Designing a minibinder against inorganic pyrophosphatase

The target is inorganic pyrophosphatase from Candidatus Peregrinibacteria.

Target sequence: MQSLLTIHPGKNVPKEVHMIVEIPTGSQNKYEFSEDYRVVKLDRVLPSAQRYPVEYGFLPRSRAEDGDPLDIIALVTEPTAPGILITVRPIGTMNMQDGDDDDSKVVAVPVDDIRFADIQTIDDVPEAKLKEIADFFSTYKNLLSKKTSVSGWGNREEGEKLIQEGLEHFQ

Starting binder sequence: QRAALRNDPAARERARKRLKWLIKLIRKALRKAREHGAGDRLRARARRDFERLQELLRIAREELGMEDPEALSEREREEVREILR

In silico complex, binder last:
């Protein structure tokens, strides 16, 4: 049986890639793909009233610098569901740290939603939405006594570079 | 393509780089386990990487003729086994 981690990453990499959603927008549940069970599994429930402001998931066949799959966050019109595959177009990166570890994420939009056709880079996203996303990822571990920080946003080329590097590291 | 050939310097160099990469990933997993404990994702990752490392070491020694490929220390191997227990 093929793992969700090894699904083909898409036919037009790095400009369009597949993303496996773990945590849909609005969720207080932190879902995570389990290699052992081969399903998306509840890891924990966020300890605060906060909810994910974006789709959160991973690029199949990738490894970030820390060995986990490369994270993708995606803006959507309607929340999807855990385990759903969507095809996305990178528009940049969210540059962040989890403690001393780089935890930067690709920021993307759905290829199959015309409402996002005019969003090509981070600068096309409303500033209020970017601030909401950064605030969530800067604070969501506070009740766990873990520090994270969002230092800024990278452009589309940086998002594509993270994708390419992540796919190269999977080997 | 096909399995790496004995006396192929390029295949040995690819194996050397891949061994170094896998060892680096396992060492990061051990550090994270010491600092934060090992959850399900970390255990699965460590298991996969450790199994792949063992297979690649076998290939390096038996098929590529490498006499002293880079490997984890005995202490590091024991730490991995403790995580996977």
């Amino acid at each position: 049986m093929q793992s969700l981690l090894t699904i083909h990453p898409g036919k037009n990499v790095p400009k369009e890639v597949h993303m496996i959603v773990e945590i849909p927008t609005g969720s207080q549940n932190k879902y995570e793909f389990s290699e052992d069970y081969r399903v998306v599994k509840l890891d924990r429930v966020l300890p605060s009233a906060q909810r994910y402001p974006v789709e959160y998931g991973f690029l199949p066949r990738s490894r970030a610098e820390d060995g986990d799959p490369l994270d993708i966050i995606a803006l959507v019109t309607e929340p999807t569901a855990p385990g759903i595959l969507i095809t996305v177009r990178p528009i940049g990166t969210m540059n962040m740290q989890d403690g001393d570890d780089d935890d930067s994420k690709v920021v993307a939009v759905p290829v199959d939603d015309i409402r996002f056709a005019d969003i090509q880079t981070i600068d096309d996203v409303p500033e209020a939405k970017l601030k909401e996303i950064a605030d969530f990822f800067s604070t969501y571990k506070n009740l766990l006594s873990k520090k994270t920080s969002v230092s800024g946003w990278g452009n589309r080329e940086e998002g594509e570079k993270l994708i390419q590097e992540g796919l190269e590291h999977f080997q | 393509q096909r399995a790496a050939l004995r006396n192929d310097p390029a295949a040995r160099e690819r194996a050397r780089k891949r061994l170094k990469w896998l060892i680096k990933l396992i060492r990061k997993a051990l550090r994270k386990a010491r600092e934060h404990g090992a959850g399900d994702r970390l255990r699965a990752r460590a298991r996969r990487d450790f199994e792949r490392l063992q297979e690649l070491l076998r290939i390096a020694r038996e098929e590529l003729g490498m006499e002293d490929p880079e490997a984890l220390s005995e202490r590091e191997r024991e730490e991995v086994r403790e995580i996977l227990r």

Every structure and binding effect described here is a computed prediction; none has been measured.

Q: The starting design is the first reference. In its first helix, W21 rests against target H169, L25 touches target G67, and K32 forms a salt bridge with target D66. What does W21->S/L25->Q/K32->Y do?

A: Predicted binding is much weaker, and the candidate cannot be placed reliably on the target. Losing two hydrophobic side chains and a charge pair could explain this, though their effects cannot be separated.

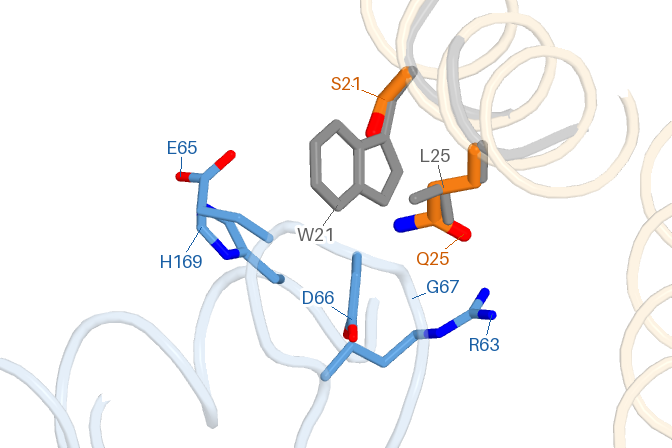
L25->Q and W21->S overlaid on the earlier pose near target G67 and H169, with old side chains gray, new ones orange and target residues blue. Throughout, dashed lines are the polar contacts of just the one model drawn; the text counts only contacts that most of the models share.

Q: Binder R18 grazes target F170 and Q171, while D40 and R47 in the second helix pair with target K41 and D36. How does R18->E/D40->Q/R47->K fare?

A: It is predicted to weaken binding, and its pose is uncertain. Lysine preserves the charge at 47, so neutralizing D40 or reversing the charge at 18 may matter more.

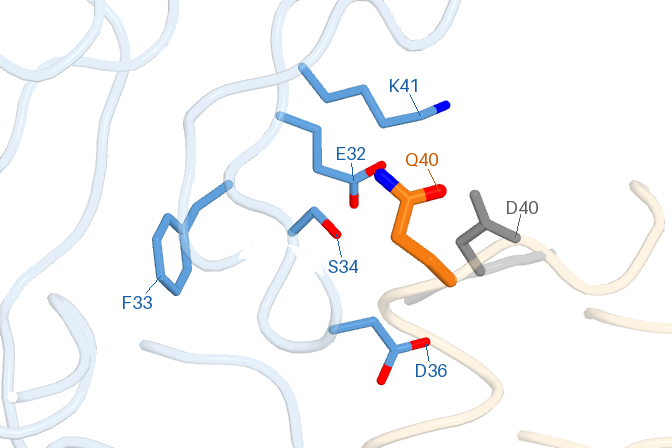
D40->Q near target D36 and K41.

Q: Binder K28 hydrogen-bonds to the backbone of target E65, K32 pairs with target D66, and D49 with target R63. What follows from K28->Y/K32->R/D49->W?

A: Predicted binding is far weaker, with no dependable pose. Two bulky rings replace charged side chains, and removing the partner of target R63 is one plausible cause.

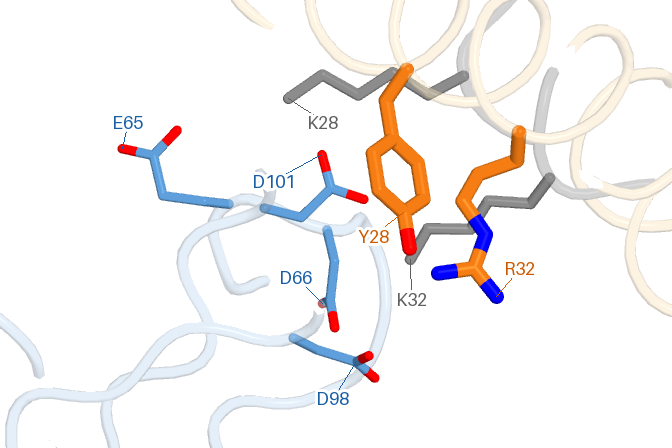
K28->Y and K32->R near target E65 and D66.

Q: Binder E35, in the first helix, has no lasting target contact. What happens with E35->R?

A: Predicted binding is essentially unchanged, so the reference stays. R35 only skims target D98, G99 and D101, while binder K32 gains a salt bridge to target D68 and binder H36 meets target K146. A positive charge suits this acidic patch in principle, but finds no firm partner.

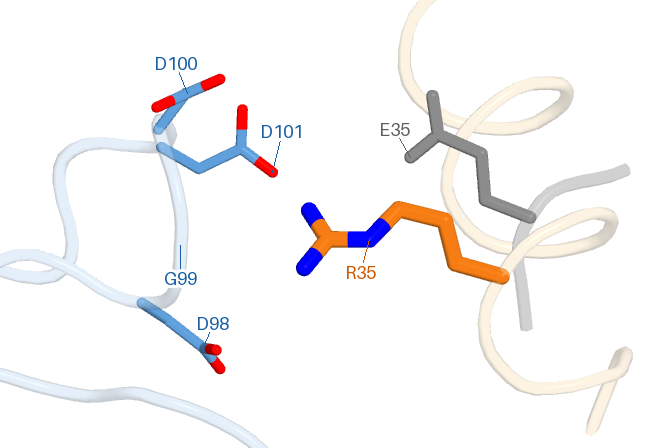
E35->R beside target D98, G99, D100 and D101.

Q: Binder L25 lies against G67 in a target loop. What is the effect of L25->R?

A: This single swap is predicted to weaken binding sharply, and no convincing pose emerges. Arginine probably fits badly because it brings a positive charge near target R63, at a spot suited to nonpolar packing.

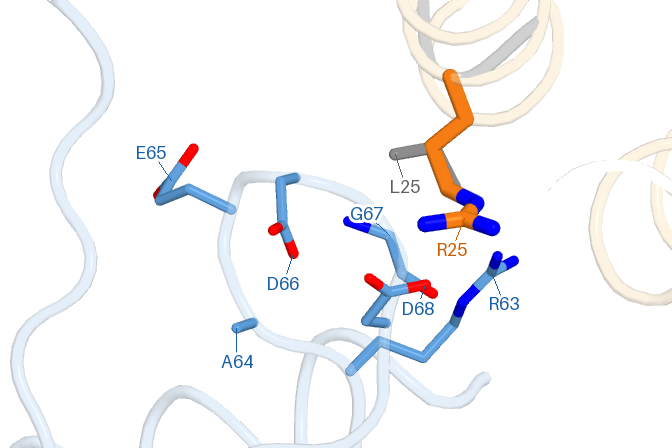
L25->R overlaid on the earlier pose near target R63 and G67.

Q: Binder L25 touches target G67, whereas binder E35 and the binder's loop residue D68 have no stable partners. How does L25->F/E35->R/D68->E compare?

A: Predicted binding is stronger, and this candidate becomes the reference. F25 spreads across target R63, G67 and H169, R35 brushes target D100, and binder E68 stays off the interface. Binder K32 also pairs with target D68. Since E35->R alone made little difference, the ring's broader contact is the likeliest explanation, though it is not tested alone.

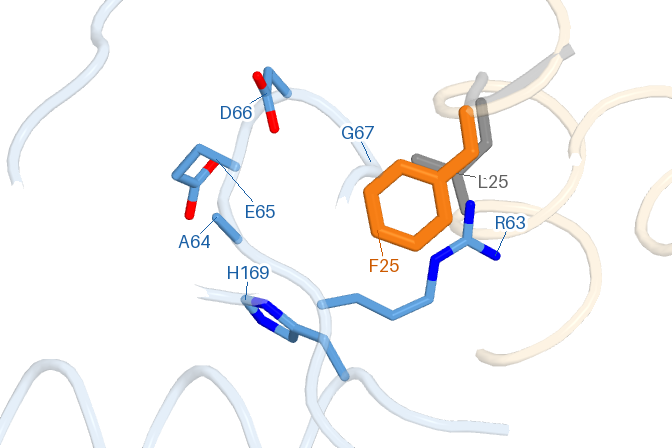
L25->F among target R63, G67 and H169.

Q: Binder K28 now touches target D66 as well as hydrogen-bonding to the backbone of target E65. What does K28->A do?

A: It is predicted to strengthen binding and is carried forward. A28 gives up the hydrogen bond but still touches target D66. Binder R35 gains a salt bridge to target D98 and a hydrogen bond to the backbone of target K147. The shorter side chain may let the helix settle more favorably.

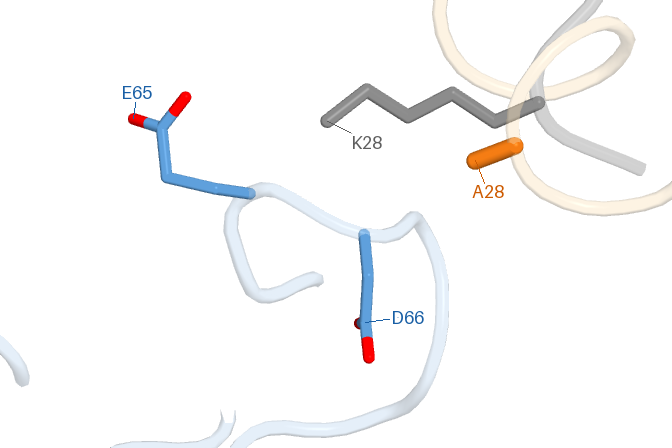
K28->A beside target E65 and D66.

Q: Binder L22 has no regular target contact, D40 pairs with target K41, and R45 bonds to target D68 and the backbone of target D66 and G67. What about L22->F/D40->S/R45->Y?

A: Predicted binding weakens greatly. F22 finds no partner, S40 merely grazes target S34, E35 and D36, and Y45 leans on target R63 and P69. Binder R48 also loses its salt bridge to target E35. The new ring apparently cannot make up for the lost polar bonds.

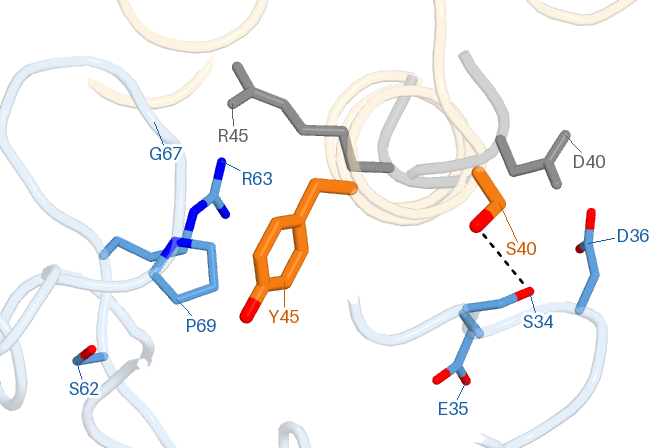
R45->Y and D40->S near target D36, R63, G67 and P69.

Q: Binder F25 covers target R63 and G67, A44 touches target E35, and R48 pairs with that same glutamate while lying near target R63. Where does F25->Y/A44->S/R48->S lead?

A: Predicted binding stays about level, and the reference is kept. Y25 contacts target R63, D66 and G67, S44 hydrogen-bonds to target D36, and S48 loses contact. The new bond and reduced repulsion from target R63 may offset the missing salt bridge.

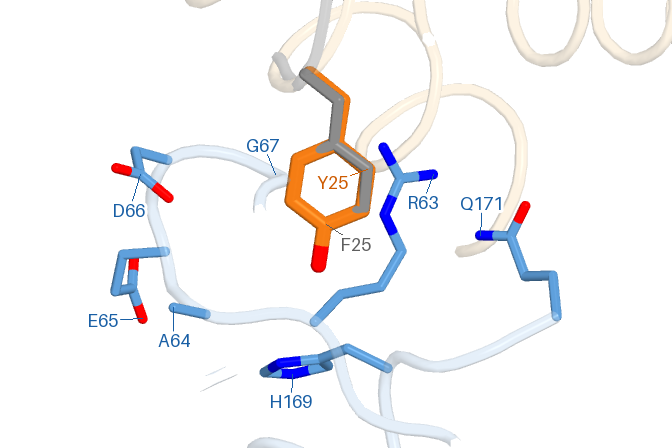
F25->Y near target R63, D66 and G67.

Q: Binder K24, in the first helix, forms a salt bridge with target E65. What comes of K24->R?

A: There is no appreciable change in predicted binding, so K24 remains. Arginine makes the same salt bridge, and binder W21 also touches target E65. Either positive side chain seems to serve.

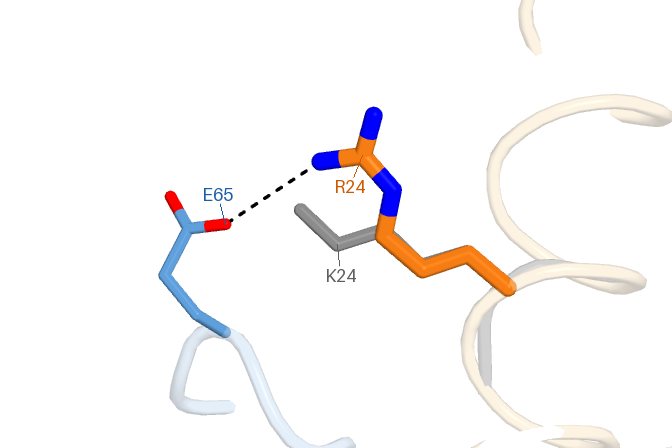
K24->R beside target E65.

Q: Binder H36, in the first helix, lies against target K146 and hydrogen-bonds to it. How does H36->Y fare?

A: Predicted binding is stronger, making this the new reference. Y36 stays against target K146, adds contact with target D98, and hydrogen-bonds to target D98 and K141. Tyrosine's longer reach and its hydroxyl, which can both donate and accept hydrogen bonds, probably suit this mixed-charge patch.

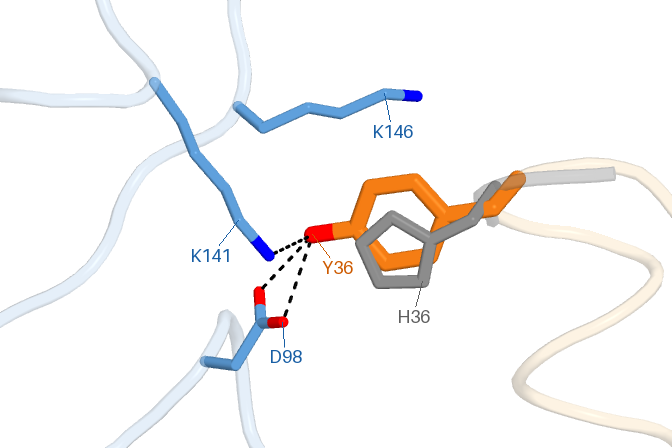
H36->Y among target D98, K141 and K146.

Q: Binder A29 in the first helix and E51 and L64 in the second have no persistent target contacts. What does A29->G/E51->A/L64->F do?

A: The combination is predicted to strengthen binding, and all three swaps enter the reference. None of the new residues engages the target. Binder R47 regains its salt bridge to target D36, and binder R52 no longer sits close to target R63. Any benefit appears indirect, and the contacts do not reveal which swap matters.

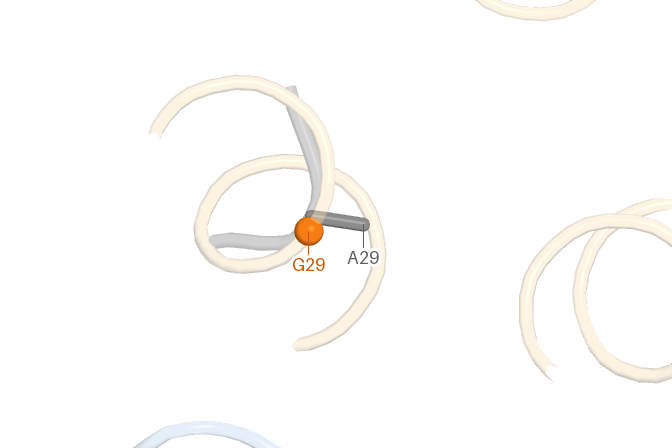
A29->G, with no target residue close enough to draw.

Q: Binder R31 pairs with target D101, R41 with target E22, E32 and D68, and R52 skims target Q171. What happens with R31->F/R41->A/R52->H?

A: Predicted binding is much weaker. None of the replacements holds a target contact, the pose shifts, and binder R35 loses its salt bridge to target D98. Leaving so many acidic groups unpaired is the probable cost.

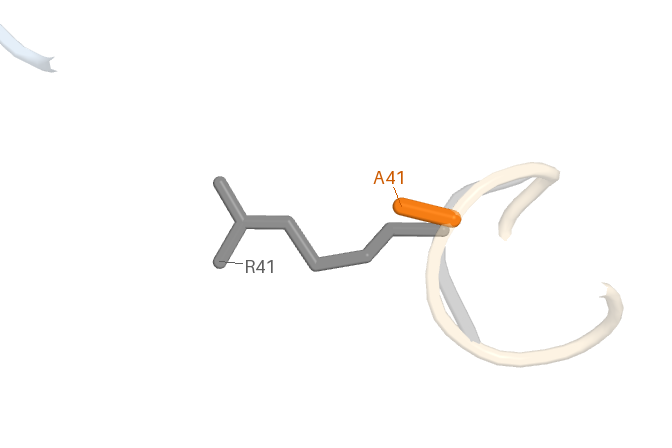
R41->A, with the old binder overlaid on the new pose and no target residue close enough to draw.

Q: Binder R18 grazes target Q171, Y36 contacts target D98, K141 and K146, and R41 engages target E22, E32 and D68. How does R18->Y/Y36->R/R41->A compare?

A: It is predicted to weaken binding substantially. The binder shifts, with R36 pairing with target E32 and D43, A41 meeting target E35 and D36, and Y18 still grazing target Q171. Binder K32 loses target D66. Both candidates carrying R41->A change pose, suggesting that this arginine anchors the binder, although other swaps accompany it each time.

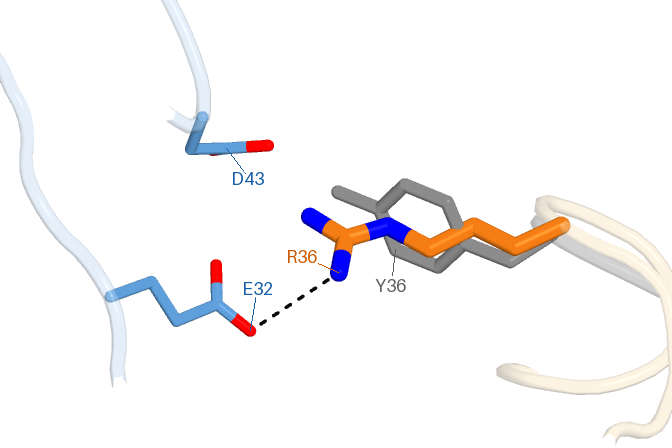
Y36->R near target E32 and D43, with the old binder overlaid on the new pose.

Q: Binder F25 contacts target R63, E65, G67 and H169, R31 pairs with target D101, and R35 engages target D98, K146 and K147. What follows from F25->W/R31->K/R35->V?

A: Predicted binding is weaker. W25 keeps most of the packing and adds hydrogen bonds to the backbone of target A64 and E65, while K31 preserves its salt bridge. V35 retains only target K146. Losing the bonds to target D98 and K147 may be responsible, though tryptophan's bulk could contribute.

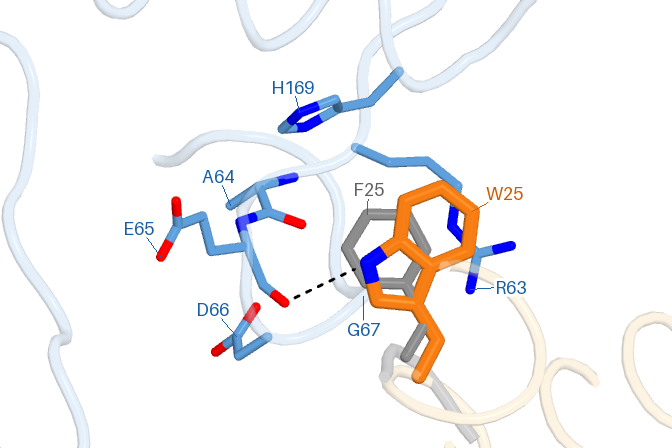
F25->W near target A64, E65, G67 and H169.

Q: Binder R45 bonds to target D68 and the backbone of target D66 and touches target G67, but sits near the positive target R63. What does R45->V do?

A: The swap is predicted to weaken binding. V45 only brushes target R63, and binder A44 and R48 both lose target E35. Arginine's bonds to the loop appear to outweigh any repulsion, and valine can replace none of them.

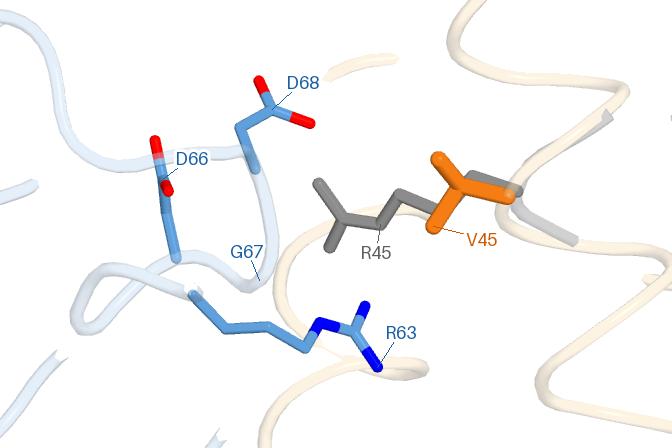
R45->V near target R63, D66, G67 and D68.

Q: Binder D49, in the second helix, forms a salt bridge with target R63. What is the effect of D49->L?

A: Predicted binding becomes far weaker. L49 scarcely reaches target R63, and new contacts from binder R18 and W21 to target Q171 and E168 do not compensate. Aspartate probably balances the charge of target R63 next to binder R45 and R48, which would also fit the earlier result with tryptophan here.

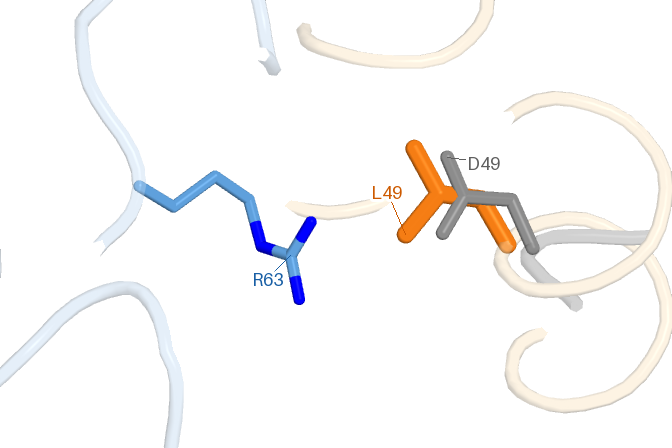
D49->L beside target R63.

Q: Binder F25 lies across target R63, E65, G67 and H169, K32 pairs with target D66 and D68, and R41 with target E22, E32 and D68. How does F25->D/K32->M/R41->G fare?

A: It is predicted to weaken binding severely, leaving no trustworthy pose. The likely reasons are the loss of the ring and of two positive charges, along with a new acid facing an acidic loop.

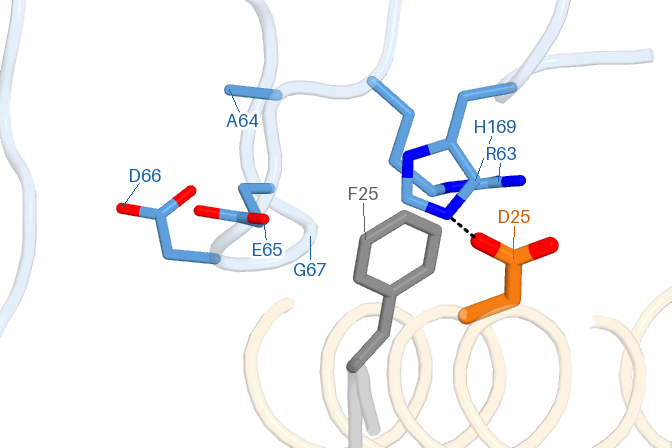
F25->D near target R63, E65, G67 and H169.

The best design overall carries L25->F/K28->A/A29->G/E35->R/H36->Y/E51->A/L64->F/D68->E. Its predicted binding is far stronger than that of the starting design, and its interface is modelled with confidence.

Final binder sequence: QRAALRNDPAARERARKRLKWLIKFIRAGLRKARRYGAGDRLRARARRDFARLQELLRIAREEFGMEEPEALSEREREEVREILR

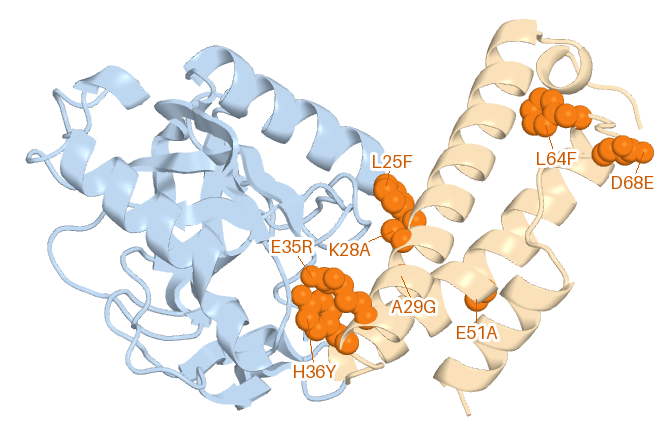
The final complex, with the target pale blue, the binder pale orange and side chains that differ from the start as orange spheres.

On the binder's first helix, the predictions favor W21 and an aromatic residue at 25, phenylalanine or perhaps tyrosine, lying between the target's R63 to G67 loop and H169. They also favor a small alanine at 28 and a tyrosine at 36 linking target D98 and K141. Positive side chains at binder 24, 31, 32 and 35 meet target E65, D101, D66 and D98, respectively.

On the second helix, they favor R41 for the target's E22, E32 and D68 cluster, R45 for the adjoining loop, and D49 opposite target R63. Binder D40 and R47 add pairs with target K41 and D36, while R48 looks more negotiable.

The changes to avoid are a charged residue at binder 25 and hydrophobic replacements at 45 or 49, where single swaps give direct evidence. Removing the charge at 32, 40 or 41 also looks unfavorable, though that inference rests on combined swaps.